The target is a bacterial nuclear transport factor 2 family protein.

Target sequence: MISRKAGDRFAREWEASWNSHDIDRIIGHYAEDVVLVSPIAGELLGDPEVRGIEPVRQYFTKGLQAYPDLRFEVLDVLCGVDSIVLHYVNQNGTRASEFMQLDPEGKVVRMVAHYSDTERGV

Starting minibinder sequence: SEIEKLEKIMELAKEEGDKELFARFKFVVGLAKESDNLPKQLKAFRKAIKRYAKQTNGNGLAFKLFFNL

Predicted structure:
């Protein structure tokens, strides 16, 4: 089970990495074989899944370029056996929850994004 | 090209002050330049923008131009 302390540490670094807009720092949280599942990807690509670290890196890069003021604030962290759920809000007030399955090294192998409003979600 | 058409609509959204529509078009343009299946991507995006326009009562020139493509 992921401890509360470990979950809080992950969430703070994840938040800081995204708010730095440094793609290398962001991507450092994710495994080589990562799969992103996002309704936003479904809308923008016609496929809700983005598979592999390089496609995910490109997807995130284009998102940061489109939203240069993108900023997340983590509101809560819920810990599971080998996964967490981050509940956060973006710069537009859109709430999101993201299920993140972690590998033994603490890298995200699968993430499933949920939004209160997909038109303003990222 | 299809990408050039999207870029014109993106600029129109910016000129109309629709920051969220501008950002969405900028995102999709960035993705489209590296797309393996542009027709599939554009079909999905058209559906998404149609829903967005209905939910926000959007009737600006960017919407009109996009839906005529």

Every structure and binding effect described here was predicted by computation, not measured.

## Trial 1: E34R and A44I

Together, E34R and A44I caused a large predicted loss against the starting design. Binder Glu34 had formed a salt bridge with target Lys62, while binder Ala44 had just grazed target Gly42, Glu43 and Gly46. The variant could not be placed reliably on the target. Arginine may have repelled the lysine, or the branched isoleucine may have crowded the target's backbone, but the two effects were not separated.

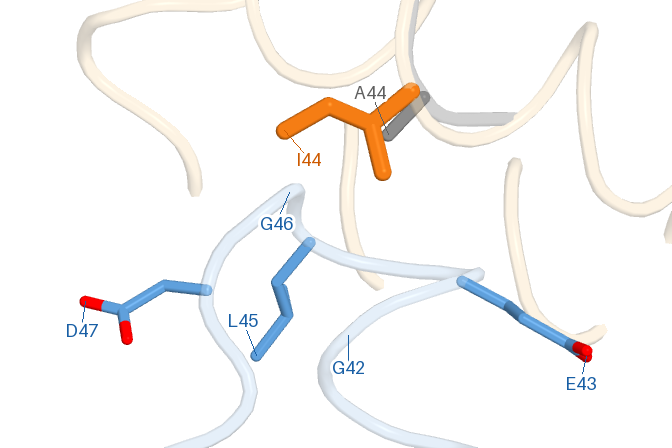
A44I near target Gly42, Glu43 and Gly46, with the variant overlaid on the earlier pose (old side chain gray, new one orange, target residues blue). These views use one predicted model apiece and draw its polar contacts as dashes; the text follows the consensus of the predictions, so the two can differ.

## Trial 2: R24Q and F45L

R24Q with F45L also gave a large predicted loss. Binder Arg24 had rested against target Ile40 and hydrogen-bonded to Tyr67 and the backbone of Thr118 and Gly121; the shorter glutamine made only glancing contacts. Binder Phe45 had packed against target Leu44 and shared a backbone hydrogen bond with Glu43, and leucine kept neither interaction. Either substitution could have been costly.

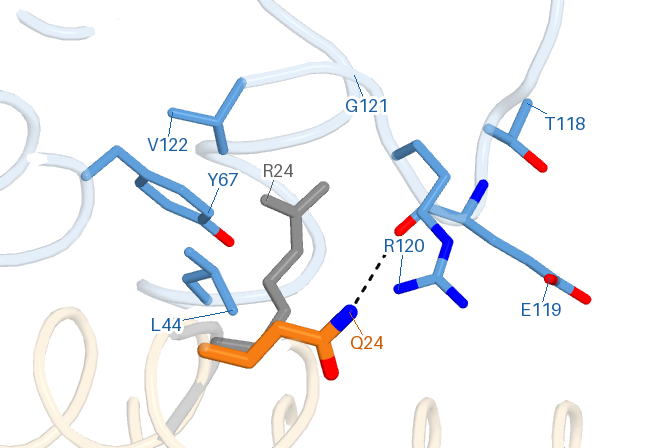
R24Q among target Leu44, Tyr67 and the stretch from Thr118 to Val122.

## Trial 3: Q55E

Q55E left predicted binding about the same and was not kept. Binder Gln55 had only brushed target Glu119, and the substitution put a second negative charge near that residue. Any repulsion seemed to matter little, perhaps because side chains at the rim of an interface can turn toward water.

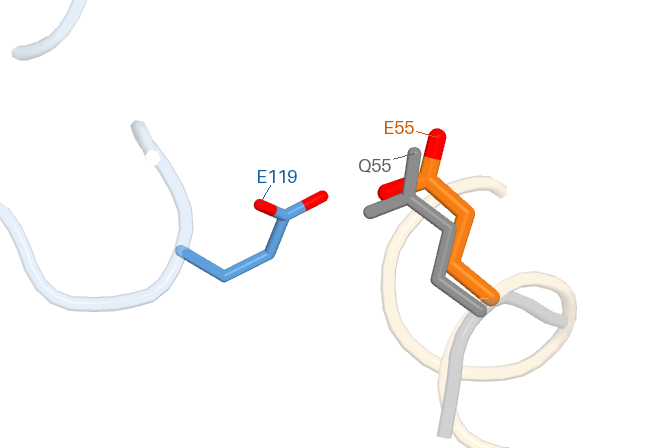
Q55E beside target Glu119.

## Trial 4: K5T

K5T made no appreciable predicted difference, so the starting design remained the current lead. Neither lysine nor threonine at this position in the binder's first helix had a lasting contact with the target. Elsewhere, binder Lys26 picked up packing against target Gln65, without evident benefit.

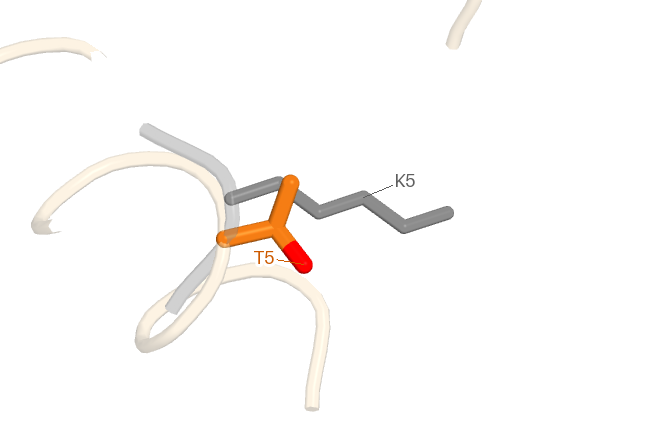
K5T, with no target residue close enough to be drawn.

## Trial 5: L31Y

A large predicted loss followed L31Y. Leu31, in the binder's second helix, had nestled among target Leu44, Leu45, Tyr59 and Lys62. Tyrosine lost the Leu44 contact while keeping the rest, and binder Arg24 lost its hydrogen bonds to target Tyr67 and Gly121. The longer, hydroxyl-tipped ring probably fitted this mostly nonpolar site poorly, disturbing contacts farther along the helix.

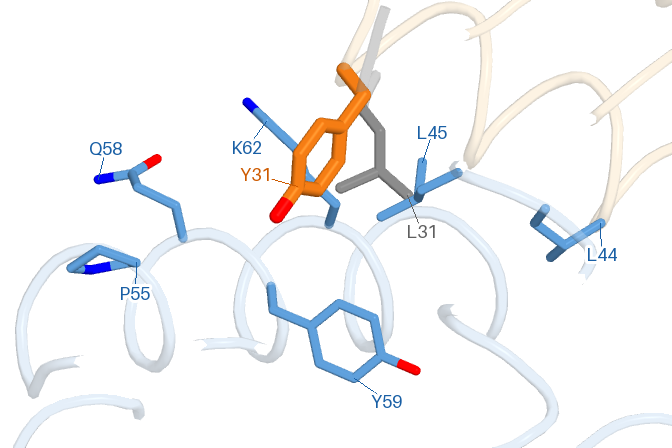
L31Y with target Leu44, Leu45, Tyr59 and Lys62.

## Trial 6: Q41M

Q41M produced a predicted gain and became the current lead. Gln41, in the binder's third helix, had packed against target Leu45 and hydrogen-bonded to the backbone of Leu44. Methionine gave up that bond and kept the packing. A flexible, nonpolar side chain plausibly suited the leucine surface better, and the lost bond may have been worth little, since an amide must shed water to form one.

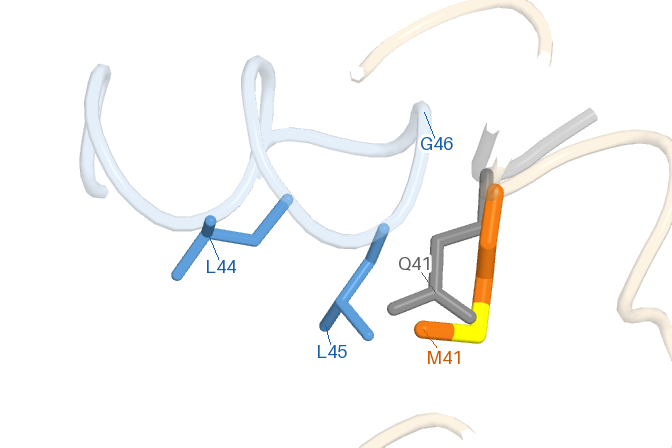
Q41M next to target Leu44, Leu45 and Gly46.

## Trial 7: R24W

On the Met41 background, R24W led to a predicted loss. In the current lead, binder Arg24 lay against target Glu119 and hydrogen-bonded to its backbone. Tryptophan packed against target Glu43 and Leu44 instead. The added nonpolar contact apparently did not make up for arginine's polar hold on the target's C-terminal loop.

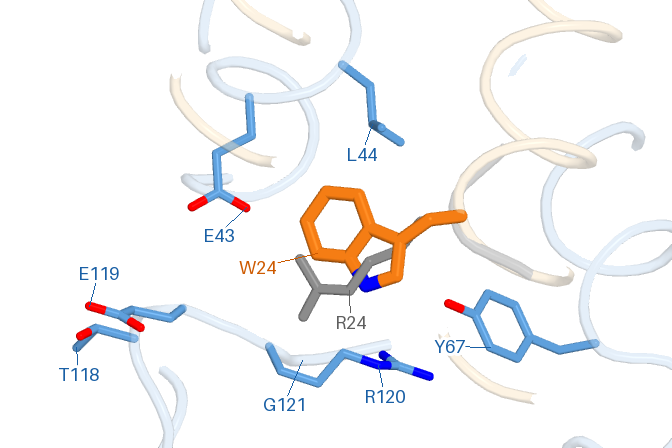
R24W with target Glu43, Leu44, Tyr67 and Thr118 through Gly121.

## Trial 8: A23R

With A23R, the prediction was essentially unchanged, and the substitution was dropped. Like binder Ala23, arginine packed against target Tyr67, and it added a salt bridge to Asp69, while binder Lys26 lost its packing on target Gln65. Exposed salt bridges often yield little because both charges are already well hydrated, which may have been the case here.

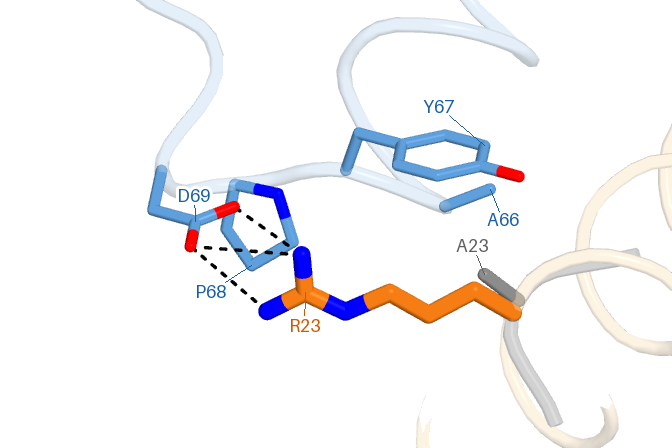
A23R beside target Ala66, Tyr67, Pro68 and Asp69.

## Trial 9: G30E and L31V

Combining G30E and L31V brought a large predicted loss, and no dependable bound arrangement emerged. Binder Gly30 had been in marginal contact with target Lys62, so a glutamate there could in principle have paired with that charge. Valine, however, is shorter than binder Leu31 and less comfortable in a helix, and may have underfilled the site around target Leu44, Leu45 and Tyr59. The trial did not isolate either change.

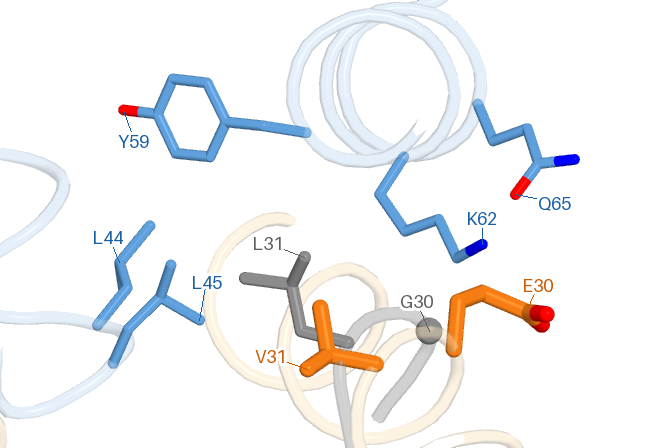
G30E and L31V with target Leu44, Leu45, Tyr59, Lys62 and Gln65.

## Trial 10: F27L and L31Q

The pair F27L and L31Q likewise ended in a large predicted loss. Binder Phe27 had covered target Leu44, Tyr59, Lys62, Gly63 and Ala66, with binder Leu31 packed one helical turn away. The variant's position on the target was too uncertain to read contacts from. Shrinking one side chain while making the other polar probably dismantled the hydrophobic center of the interface.

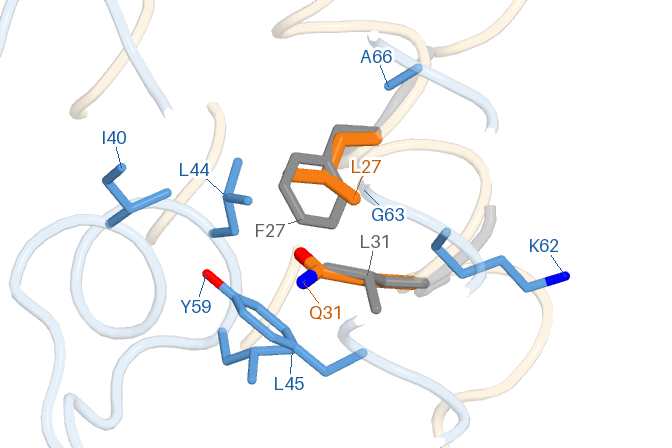
F27L and L31Q overlaid on the earlier pose, near target Leu44, Leu45, Tyr59, Lys62, Gly63 and Ala66.

## Trial 11: F27W

F27W was predicted to be roughly neutral and was not carried forward. Tryptophan retained all the partners of binder Phe27, reached target Ile40, Tyr67 and Val122, and hydrogen-bonded to the backbone of Tyr59. The site evidently had room for a larger aromatic ring, though the contacts did not explain why the extra interactions brought no gain.

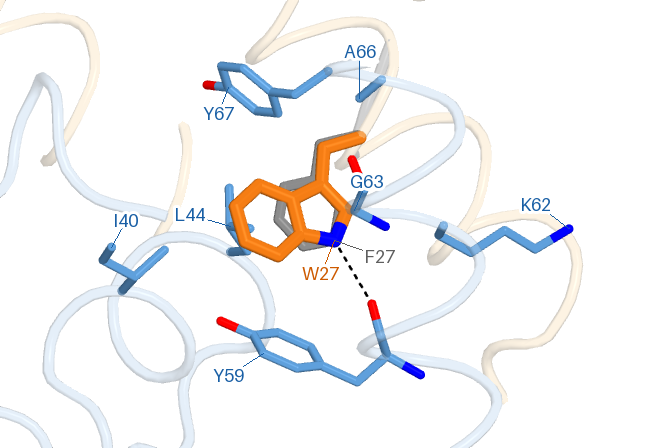
F27W among target Ile40, Leu44, Tyr59, Lys62, Gly63, Ala66 and Tyr67.

## Trial 12: M41A

M41A alone was enough for a large predicted loss. Where binder Met41 had packed against target Leu45, alanine only skimmed Glu43, Leu44 and Leu45. Binder Glu20 also lost its hydrogen bond to target Tyr67, and a new salt bridge from binder Arg51 to target Glu119 did not compensate. Taken together, glutamine, methionine and alanine suggested that this position needed reach and did best when that reach was nonpolar.

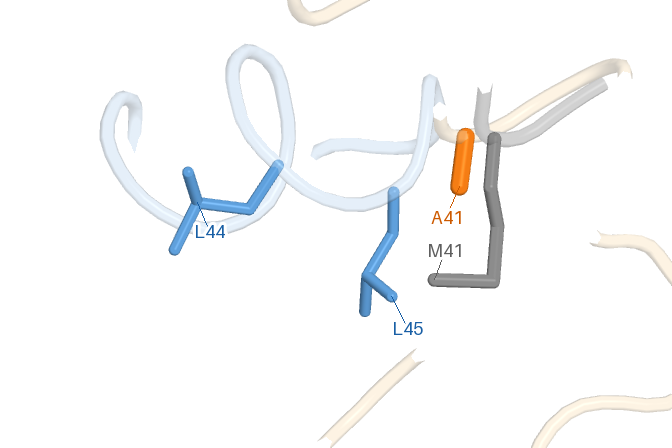
M41A facing target Leu44 and Leu45.

## Trial 13: A48K and R51H

A48K plus R51H resulted in a large predicted loss. Binder Lys48 kept alanine's packing against target Glu43 and added a salt bridge to Glu119. Binder His51, shorter than arginine and usually uncharged, lost the salt bridge to target Glu43 and found no stable partner. The backbone hydrogen bond from binder Phe45 to Glu43 vanished too. A loosened hold on Glu43 was a plausible cause, although either substitution could have contributed.

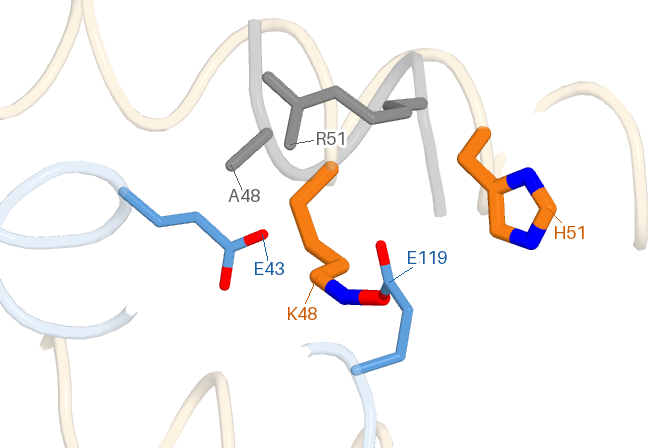
A48K and R51H with target Glu43 and Glu119.

## Trial 14: V28F and L61K

V28F and L61K delivered a predicted gain, and both joined Met41 in the current lead. Binder Phe28 packed against target Leu44 as valine had, while position 61, in the binder's fourth helix, had no lasting target contact before or after. The larger ring may have covered Leu44 more fully, but an indirect benefit from binder Lys61 could not be excluded.

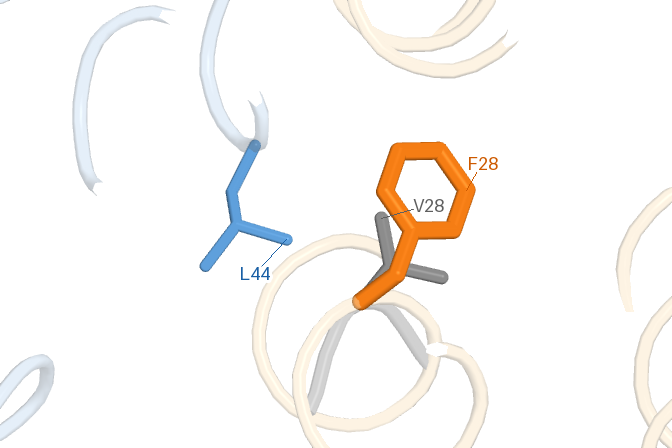
V28F beside target Leu44.

## Trial 15: F28Y

F28Y came with a predicted loss relative to the new lead. Both rings at binder position 28 packed against target Leu44, so the contacts offered no explanation. Tyrosine differs only by a hydroxyl group, which may have been partly buried without a hydrogen-bonding partner.

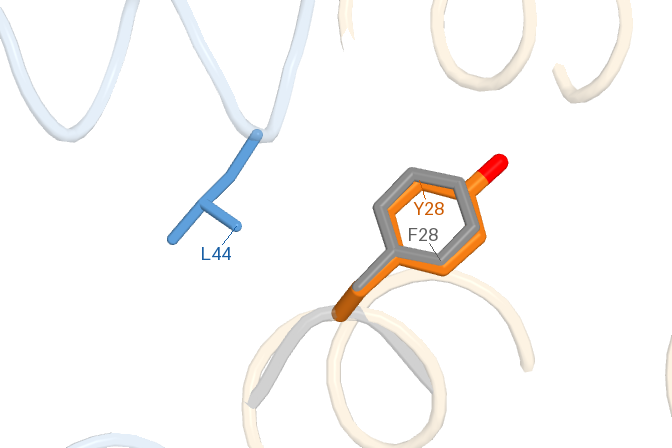
F28Y next to target Leu44.

## Trial 16: F28E and A44L

For F28E with A44L, the outcome was a large predicted loss, and the complex could not be modelled with confidence. Glutamate put a charge where binder Phe28 had met the nonpolar target Leu44. Leucine added bulk where binder Ala44 had sat close to target Gly42, Glu43 and Gly46. This echoed trial 1, but position 44 was never changed alone, so its need for a small residue remained an inference.

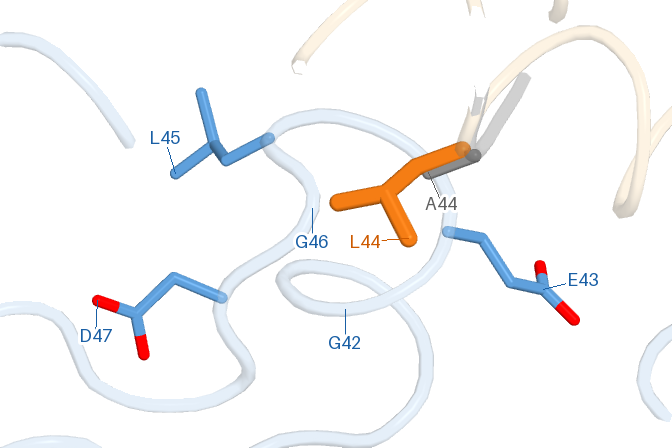
A44L overlaid on the earlier pose, near target Gly42, Glu43, Leu45, Gly46 and Asp47.

## Trial 17: L31A and E34I

L31A and E34I together gave a predicted loss, leaving the current lead in place. Binder Ala31 retained only faint contact with target Leu45 and Lys62 and no longer reached Leu44 or Tyr59. Binder Glu34 had by then only grazed target Lys62, and isoleucine packed against target Gln58 instead. That new contact probably could not offset the space left by removing the leucine.

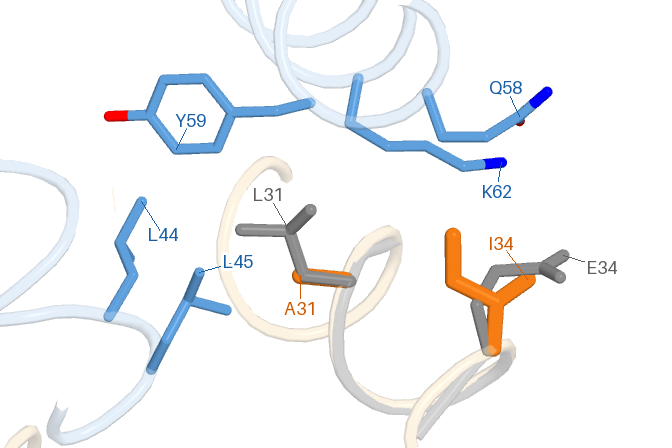
L31A and E34I with target Leu44, Leu45, Gln58, Tyr59 and Lys62.

## The final design and the target's preferences

The best design was the one from trial 14, carrying V28F, Q41M and L61K. It showed a large predicted gain over the start, with a confidently modelled interface.

Final sequence: SEIEKLEKIMELAKEEGDKELFARFKFFVGLAKESDNLPKMLKAFRKAIKRYAKQTNGNGKAFKLFFNL

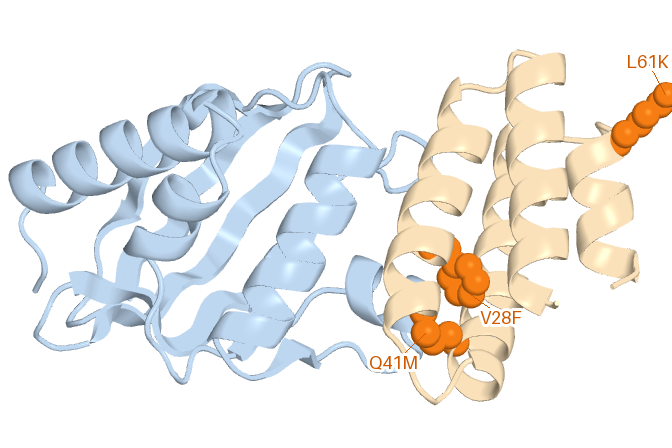
The final complex, with the target pale blue, the binder pale orange and the side chains changed by V28F, Q41M and L61K as orange spheres.

The predictions favored a binder whose second and third helices covered the target's hydrophobic patch around Leu44, Leu45 and Tyr59. On the binder, that meant an aromatic residue at 27 (phenylalanine or tryptophan), phenylalanine rather than tyrosine at 28, leucine at 31 and a long nonpolar side chain such as methionine at 41. Every variant that replaced Leu31 fared worse, although only tyrosine was tested alone.

Around that center, the predictions favored keeping binder Arg24 against the target's C-terminal loop, Phe45 against target Glu43 and Leu44, Arg51 paired with target Glu43, and a small residue at binder position 44. Except for Arg24, that support came only from paired substitutions. The changes to avoid were shortening the central side chains or putting hydroxyls, amides or charges among them, while extra charges at the rim offered no predicted advantage.